User: The target is a DUF4258 domain-containing protein from Lachnospiraceae: MVNVTKHAYKRMKERCGYSKSTCQRMAEKAFAEGVSHADVSGRLDKYFYQLYCYDYSANNLRIYGEFVYVFSDHNLVTVMLLPNDLKNSVKKTMNIKRKVST

The starting design is a 64-residue minibinder: MTEAEYDAKFKAIYRIIKYPDYSDEQFRRATAILASIDESALSPEFRRIYRNQRRSLEARAARQ

Structure prediction before any mutation:
């Protein structure tokens, strides 16, 4: 179970347009099913490392849907819009991840 | 040590700890790399990365 702080909820409303109950549900899905640091290579790995370097709280990233969920451990810190030029790489990675593991 | 050399060390540690099931040998290697970094010589940005990586390695050690 993840913790969605009041500040993270505010950012999810601003960037994703989600209601409070949707924010919690999407955060749980992203944590459990999202593309994580271990799933990525190439351009995605460079992207994840760049975020990790700019914001030390970005130690537990998940990409789910069109958003990047930034966790510190189980605490959702913020969300960002996935850059368009990475969407195909994420789609391929997610398909592979779903076939072999969760 | 140059900023490029520090960055290479942080990247090497990141490449290990990004996997949730990294081995005990990789843990020892990541710990040794971090120990080779002088925290007091780091810029504020690099120091944040250092402390984040230290926290990650400490959390792994506590799970054992």
């Amino acid at each position: 179970m993840v913790n969605v702080t009041k500040h993270a909820y505010k950012r999810m409303k601003e960037r994703c347009g989600y209601s409070k109950s949707t924010c919690q549900r999407m955060a749980e899905k992203a944590f459990a099913e999202g593309v994580s640091h271990a799933d990525v290579s190439g351009r995605l790995d460079k992207y994840f490392y760049q975020l990790y370097c700019y914001d030390y709280s970005a130690n537990n990233l998940r990409i789910y849907g069109e958003f990047v969920y930034v966790f510190s451990d189980h605490n959702l810190v913020t969300v960002m819009l996935l850059p368009n030029d990475l969407k195909n790489s994420v789609k391929k990675t997610m398909n592979i991840k779903r076939k072999v593991s969760t | 040590m140059t900023e490029a050399e520090y960055d290479a060390k942080f990247k090497a540690i990141y490449r290990i700890i990004k996997y949730p099931d990294y081995s005990d040998e990789q843990f020892r290697r990541a710990t040794a790399i971090l120990a080779s970094i002088d925290e007091s010589a780091l810029s504020p940005e690099f120091r944040r990365i250092y402390r984040n990586q230290r926290r990650s390695l400490e959390a792994r050690a506590a799970r054992q």

Where do they meet?

Expert: At a largely helical patch of the target, from H37 to N59, with aromatic surfaces at Y49, Y52 and Y56 and a negative charge at D45. The binder's first helix covers target H37, D45 and Y49, the loop after it reaches A38, and its third helix lies against Y52, C53 and Y56. All structures and binding outcomes here are computed predictions, not measurements.

User: Call the best design so far the incumbent. Binder R15 forms a salt bridge with target D45, and binder Q53 grazes target Y52. Is a mutant with R to K at position 15 and Q to R at position 53 worse at binding than the start?

Expert: Yes, it is predicted to be worse, so the start remains the incumbent. No reliable bound arrangement emerges, leaving no contacts to show which swap is responsible.

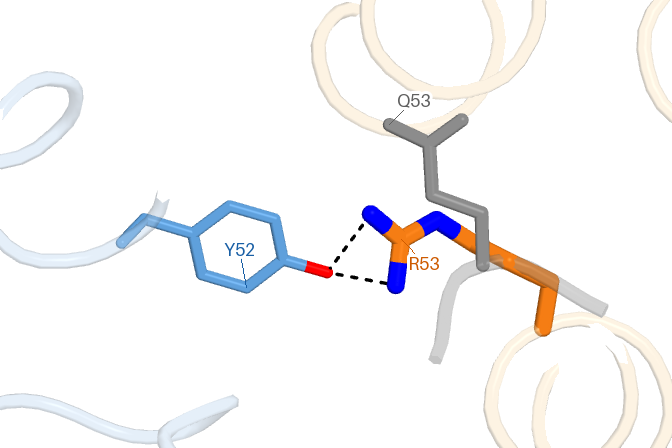
Q to R at position 53 beside target Y52, with the old side chain gray, the new one orange and target residues blue. Dashes in these pictures mark polar contacts in a single prediction; the text counts only contacts that most of the models share.

User: Binder N52, in the third helix, hydrogen bonds to target Y52 and the backbone of Y56, and rests against Y56. Tighter or looser after N to K at position 52?

Expert: Tighter, as modelled, and this mutant becomes the incumbent. The lysine hydrogen bonds to the backbone of target Y52, D55 and A58 and lies against Y52 and N59. Its longer reach probably places a positive amine among backbone carbonyl oxygens, which readily accept its hydrogen bonds.

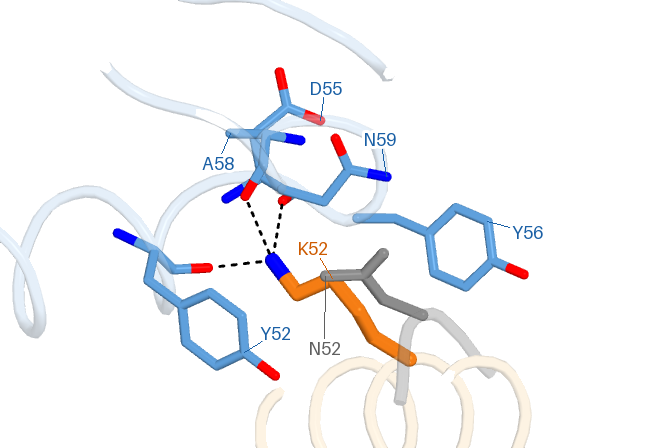
N to K at position 52, with target Y52, D55, Y56, A58 and N59.

User: Consider D to E at position 7 with Q to R at position 53. The old residues only brush target Y49 and Y52, respectively. Does the pair raise, lower or preserve binding?

Expert: It lowers predicted binding sharply and is dropped. The mutant cannot be placed on the target with confidence. Arginine at 53 now appears in two losses, but never alone, so it is only a suspect.

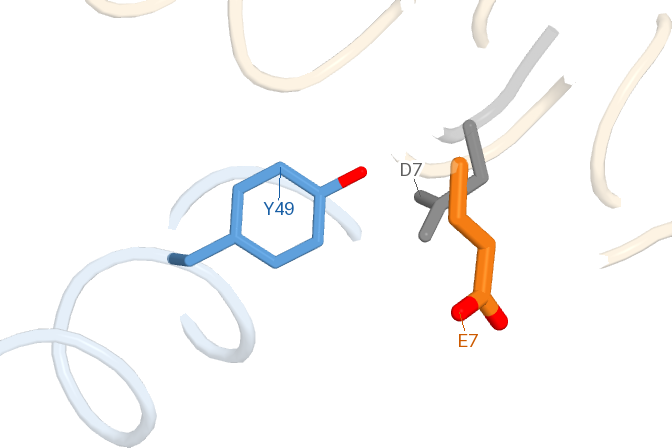
D to E at position 7, with target Y49.

User: Is D to E at position 7 with P to G at position 20 a gain or a loss? Binder D7 skims target Y49, and the loop proline skims target A38.

Expert: Seemingly a large loss in the prediction, so the incumbent stays. There is no dependable pose to inspect. Glycine may loosen a loop that proline stiffens, though the glutamate could also be at fault.

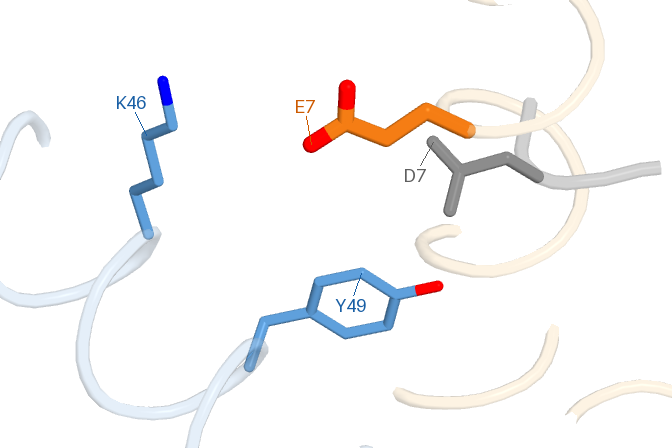
D to E at position 7, with target K46 and Y49.

User: Binder K18 pairs with target D45, leans on H37 and hydrogen bonds to the backbone of H37 and V40. Binder I49 sits against target C53. Should K to E at position 18 with I to F at position 49 bind worse than the incumbent?

Expert: Yes, it is expected to bind far worse and is not kept. Its placement is uncertain. Glutamate would plausibly repel target D45 and cannot donate lysine's hydrogen bonds, while phenylalanine might crowd target C53.

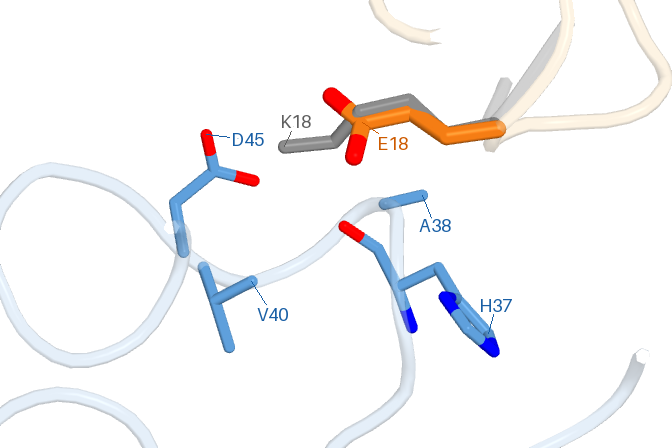
K to E at position 18, overlaid on the earlier design's pose, with target H37, A38, V40 and D45.

User: Binder K11 lies on target Y49, with a backbone hydrogen bond to it, and binder R15 pairs with target D45. Is K to W at position 11 with R to K at position 15 bad news for binding?

Expert: No, good news: predicted binding rises, and both swaps carry forward. W11 keeps the Y49 contacts and spreads onto target D45 and K46, while K15 retains the salt bridge. Binder D7 also gains a hydrogen bond to target Y49, and binder Q53 settles against target Y52. The broad indole ring may bury more surface, but neither swap is isolated.

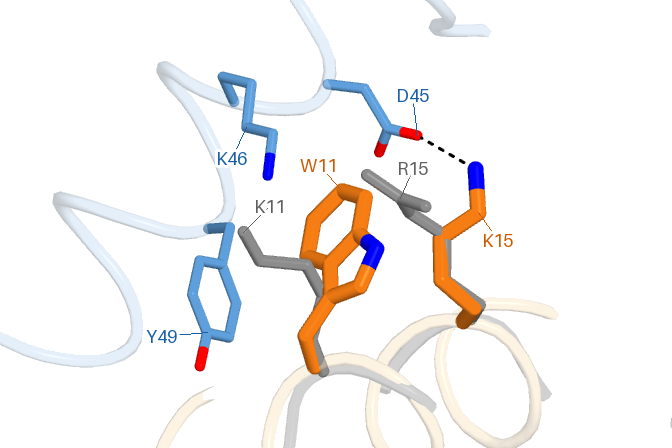
K to W at position 11 and R to K at position 15, with target D45, K46 and Y49.

User: In the third helix, binder R48 rests on target Y56. Is the mutant with R to M at position 48 worse than the incumbent?

Expert: No, it is predicted to bind better and takes over. Methionine lies against both D55 and Y56 of the target. A flexible, nonpolar chain probably fits this surface more snugly than arginine.

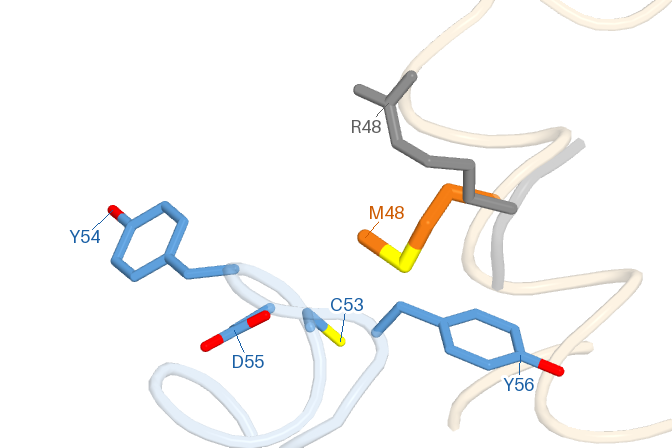
R to M at position 48, with target C53, Y54, D55 and Y56.

User: Tighter or looser after M to N at position 48, replacing that methionine against target D55 and Y56?

Expert: Looser, by the prediction, so M48 stays. Asparagine still meets target Y56 but loses D55, suggesting that it is too short or too polar to cover the same patch.

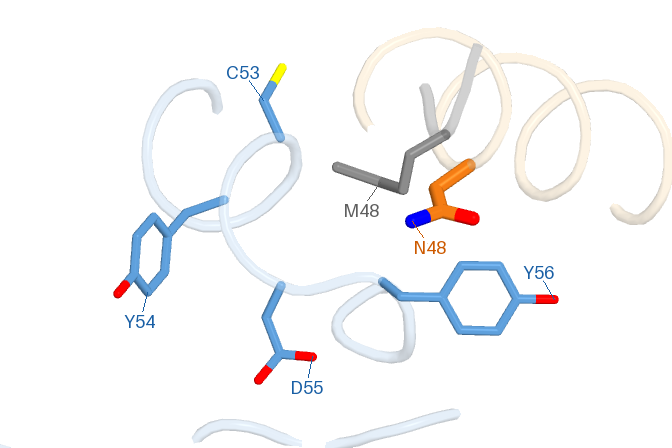
M to N at position 48, with target C53, Y54, D55 and Y56.

User: Consider I to E at position 49 with R to A at position 51. The isoleucine contacts target C53, and the arginine hardly reaches target Y56. Does binding rise, fall or hold?

Expert: Computed binding falls steeply, and the incumbent stands. E49 leaves target C53 to lie against Y49 and hydrogen bond with it, while A51 stays marginal. Binder D7 loses its bond to target Y49, and binder Q53 its packing on target Y52. Trading a hydrophobic contact for a charge may be costly, though the alanine could contribute.

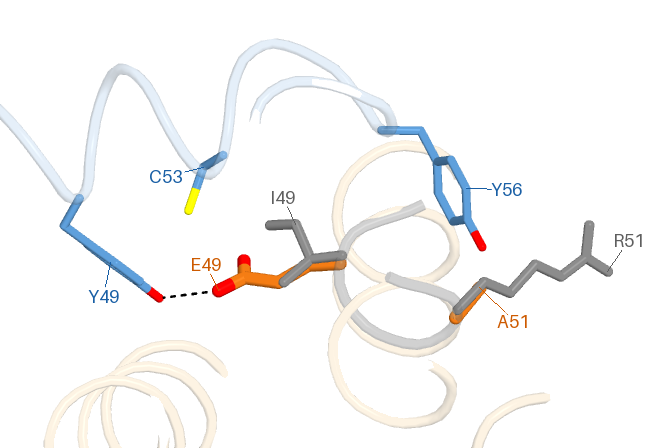
I to E at position 49 and R to A at position 51, with target Y49, C53 and Y56.

User: Binder F10 grazes target Y49, while binder K52 now bonds to the backbone of target Y52, D55, Y56 and A58. Is F to Y at position 10 with K to R at position 52 a gain or a loss?

Expert: Apparently a heavy loss in predicted binding, and neither swap is kept. No trustworthy pose results. Arginine's wide, flat tip may not fit where lysine's compact amine does, but the added tyrosine hydroxyl cannot be cleared of blame.

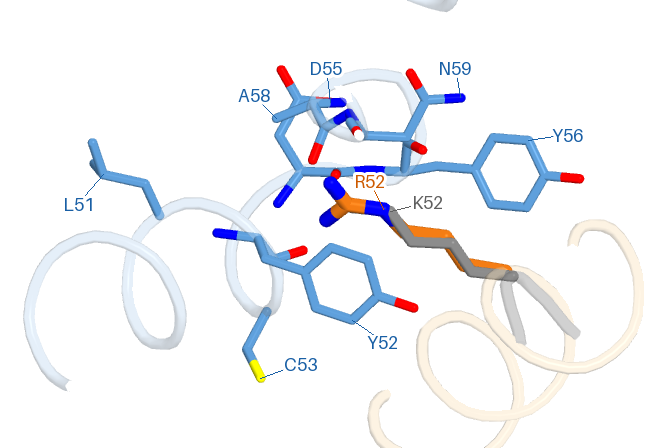
K to R at position 52, overlaid on the earlier design's pose, with target residues including Y52, D55, Y56, A58 and N59.

User: Binder D7 hydrogen bonds to target Y49, and binder R55 currently bonds to and lies against target Y56. Should D to S at position 7 with R to F at position 55 bind worse than the incumbent?

Expert: No, it is expected to bind better, and it becomes the incumbent. Both hydrogen bonds disappear, and each new residue only brushes its target tyrosine. The contacts do not explain this gain.

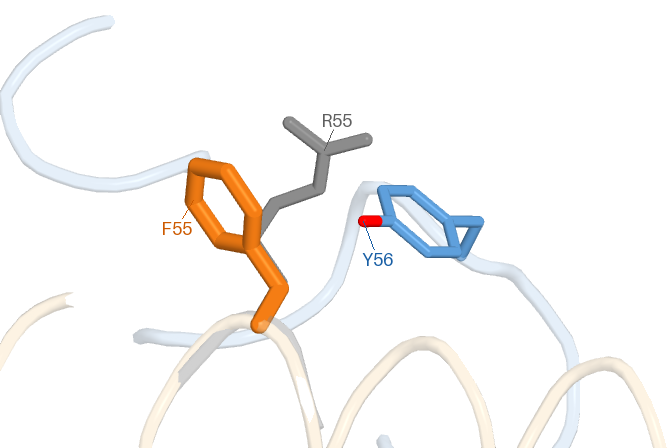
R to F at position 55, with target Y56.

User: Is K to H at position 15 bad news, given that lysine's salt bridge to target D45?

Expert: No, the prediction is about neutral, and K15 stays. Histidine hydrogen bonds to D45 and rests against it, while binder W11 loses its packing on target D45 and K46. The gains and losses may roughly cancel.

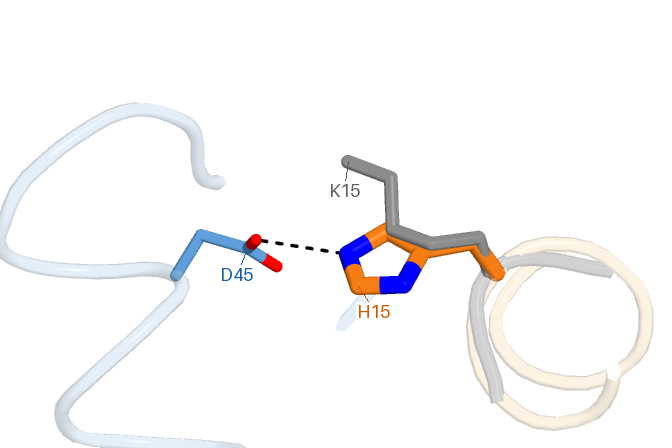
K to H at position 15, with target D45.

User: In the binder's loop, Y19 leans on target A38. Is the mutant with Y to F at position 19 worse at binding?

Expert: No, the two are comparable as modelled, so the incumbent keeps Y19. Phenylalanine meets A38 too, which suggests the hydroxyl adds little.

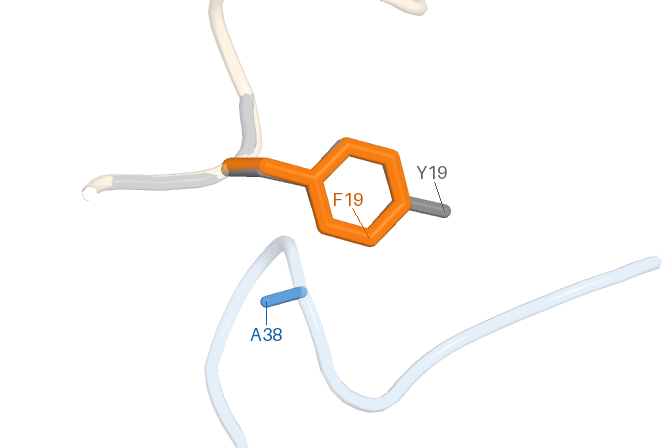
Y to F at position 19, with target A38.

User: Binder W11 covers target D45, K46 and Y49, and binder K18 links target H37, V40 and D45. Tighter or looser after W to H at position 11 and K to N at position 18?

Expert: Much looser in the prediction, so both are discarded. H11 keeps target Y49 and hydrogen bonds to D45, but gives up K46. N18 touches and bonds to target H37, without the salt bridge or backbone bonds. Binder Y14 gains packing on target H37, while binder Q53 loses it on target Y52. The smaller ring and the missing charge may both matter.

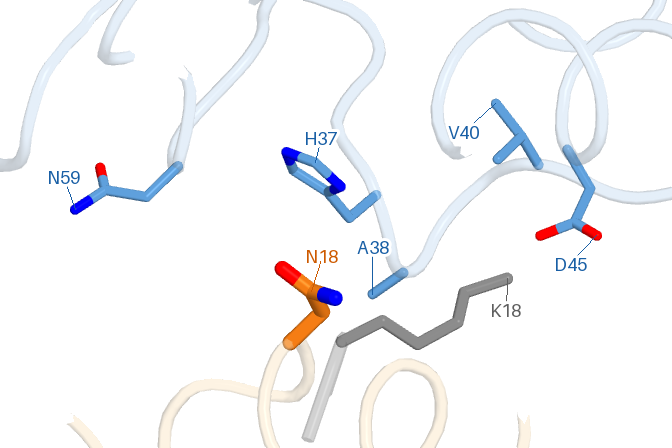
K to N at position 18, with target H37, A38, V40, D45 and N59.

User: Consider Y to I at position 19 with F to L at position 55. The tyrosine rests on target A38, and the phenylalanine skims target Y56. Does this raise, lower or preserve binding?

Expert: It lowers predicted binding, and the incumbent holds. I19 still meets A38 and L55 still skims Y56, so the contacts offer no clear reason. Each swap removes an aromatic ring, and either could be responsible.

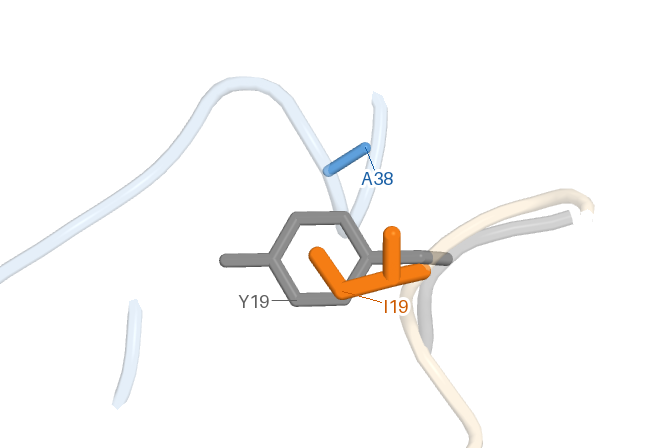
Y to I at position 19, with target A38.

User: Is W to A at position 11 with F to A at position 55 a gain or a loss? The tryptophan spans target D45, K46 and Y49, and the phenylalanine just reaches target Y56.

Expert: Seemingly a large loss, as computed, so neither carries forward. A11 only grazes Y49, and A55 has no lasting target contact. Binder K52 also loses its bond to the backbone of target Y56 and its packing on N59. Removing the indole's surface is a likely cause, though both swaps may contribute.

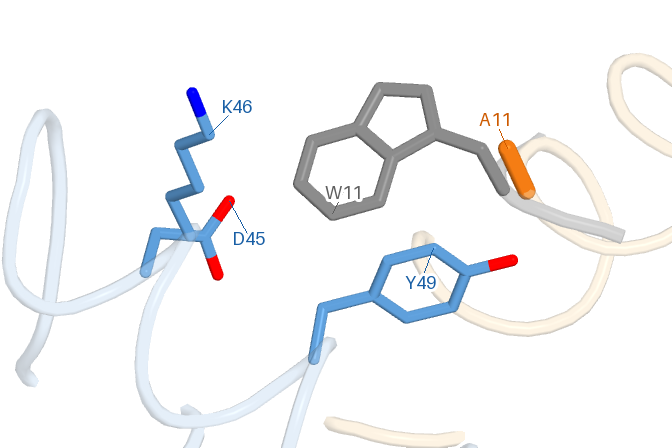
W to A at position 11, with target D45, K46 and Y49.

User: Take that same tryptophan, and the binder isoleucine against target C53. Should W to F at position 11 with I to K at position 49 bind worse than the incumbent?

Expert: Yes, far worse by prediction, and the mutant is set aside. F11 holds target Y49 but not D45 or K46. K49 still touches target C53, while binder M48 slips off target D55. Reduced ring coverage, a charge at a nonpolar contact, or both could account for it.

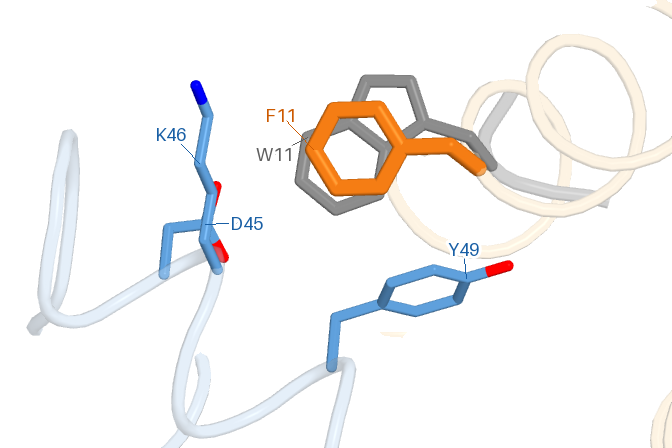
W to F at position 11, with target D45, K46 and Y49.

User: Binder F10 brushes target Y49, while binder Y14 hydrogen bonds to target H37 and nestles against Y49 and Y52. Is F to M at position 10 with Y to T at position 14 bad news?

Expert: Yes, predicted binding suffers badly, and the incumbent stays. No convincing complex emerges. Threonine is probably too short to bridge those target residues, although the methionine's share is unknown.

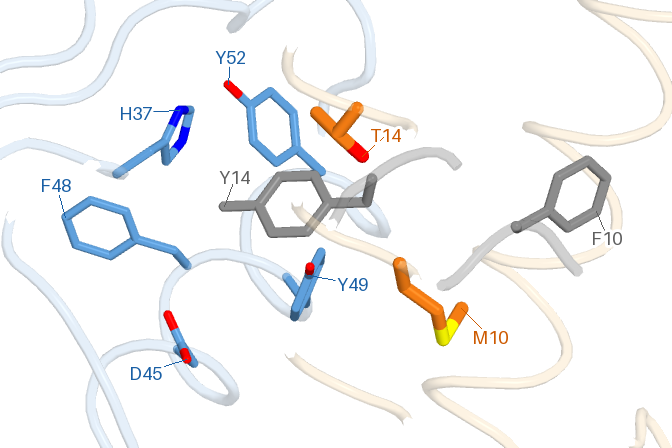
Y to T at position 14 and F to M at position 10, with target H37, D45, F48, Y49 and Y52.

User: Which design is best overall?

Expert: The incumbent, with this sequence: MTEAEYSAKFWAIYKIIKYPDYSDEQFRRATAILASIDESALSPEFRMIYRKQRFSLEARAARQ

It carries D to S at position 7, K to W at position 11, R to K at position 15, R to M at position 48, N to K at position 52 and R to F at position 55. It is predicted to bind far better than the start, with a confidently modelled interface.

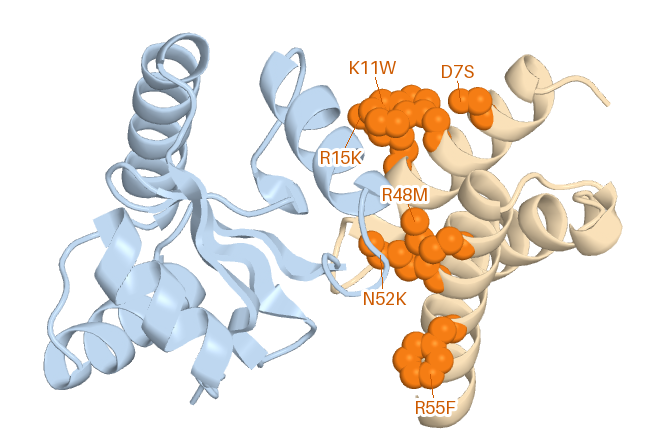
The whole final complex, with the target pale blue, the binder pale orange and side chains that differ from the start as orange spheres.

User: What does this target want from a binder?

Expert: On the binder's first helix, the predictions favor large aromatics beside positive charges: W11 across target D45, K46 and Y49, Y14 between target H37, Y49 and Y52, and K18 reaching target D45 and the nearby backbone. Support for these comes from contacts and paired swaps. Position 15 suits a partner for target D45, with lysine and histidine comparable, and loop position 19 accepts tyrosine or phenylalanine against target A38.

On the third helix, single swaps give the clearest evidence: lysine at 52 for the target's backbone oxygens, and methionine at 48 over target D55 and Y56. Isoleucine at 49 appears to suit target C53, and binder Q53 rests on target Y52. S7 and F55 are favored as a pair, despite their light contact.

The predictions argue against asparagine at 48. Less certainly, because these swaps come in pairs, they disfavor smaller residues at 11 or 14, losing the lysine at 18, charge or extra bulk at 49, glutamate at 7, and arginine at 52 or 53.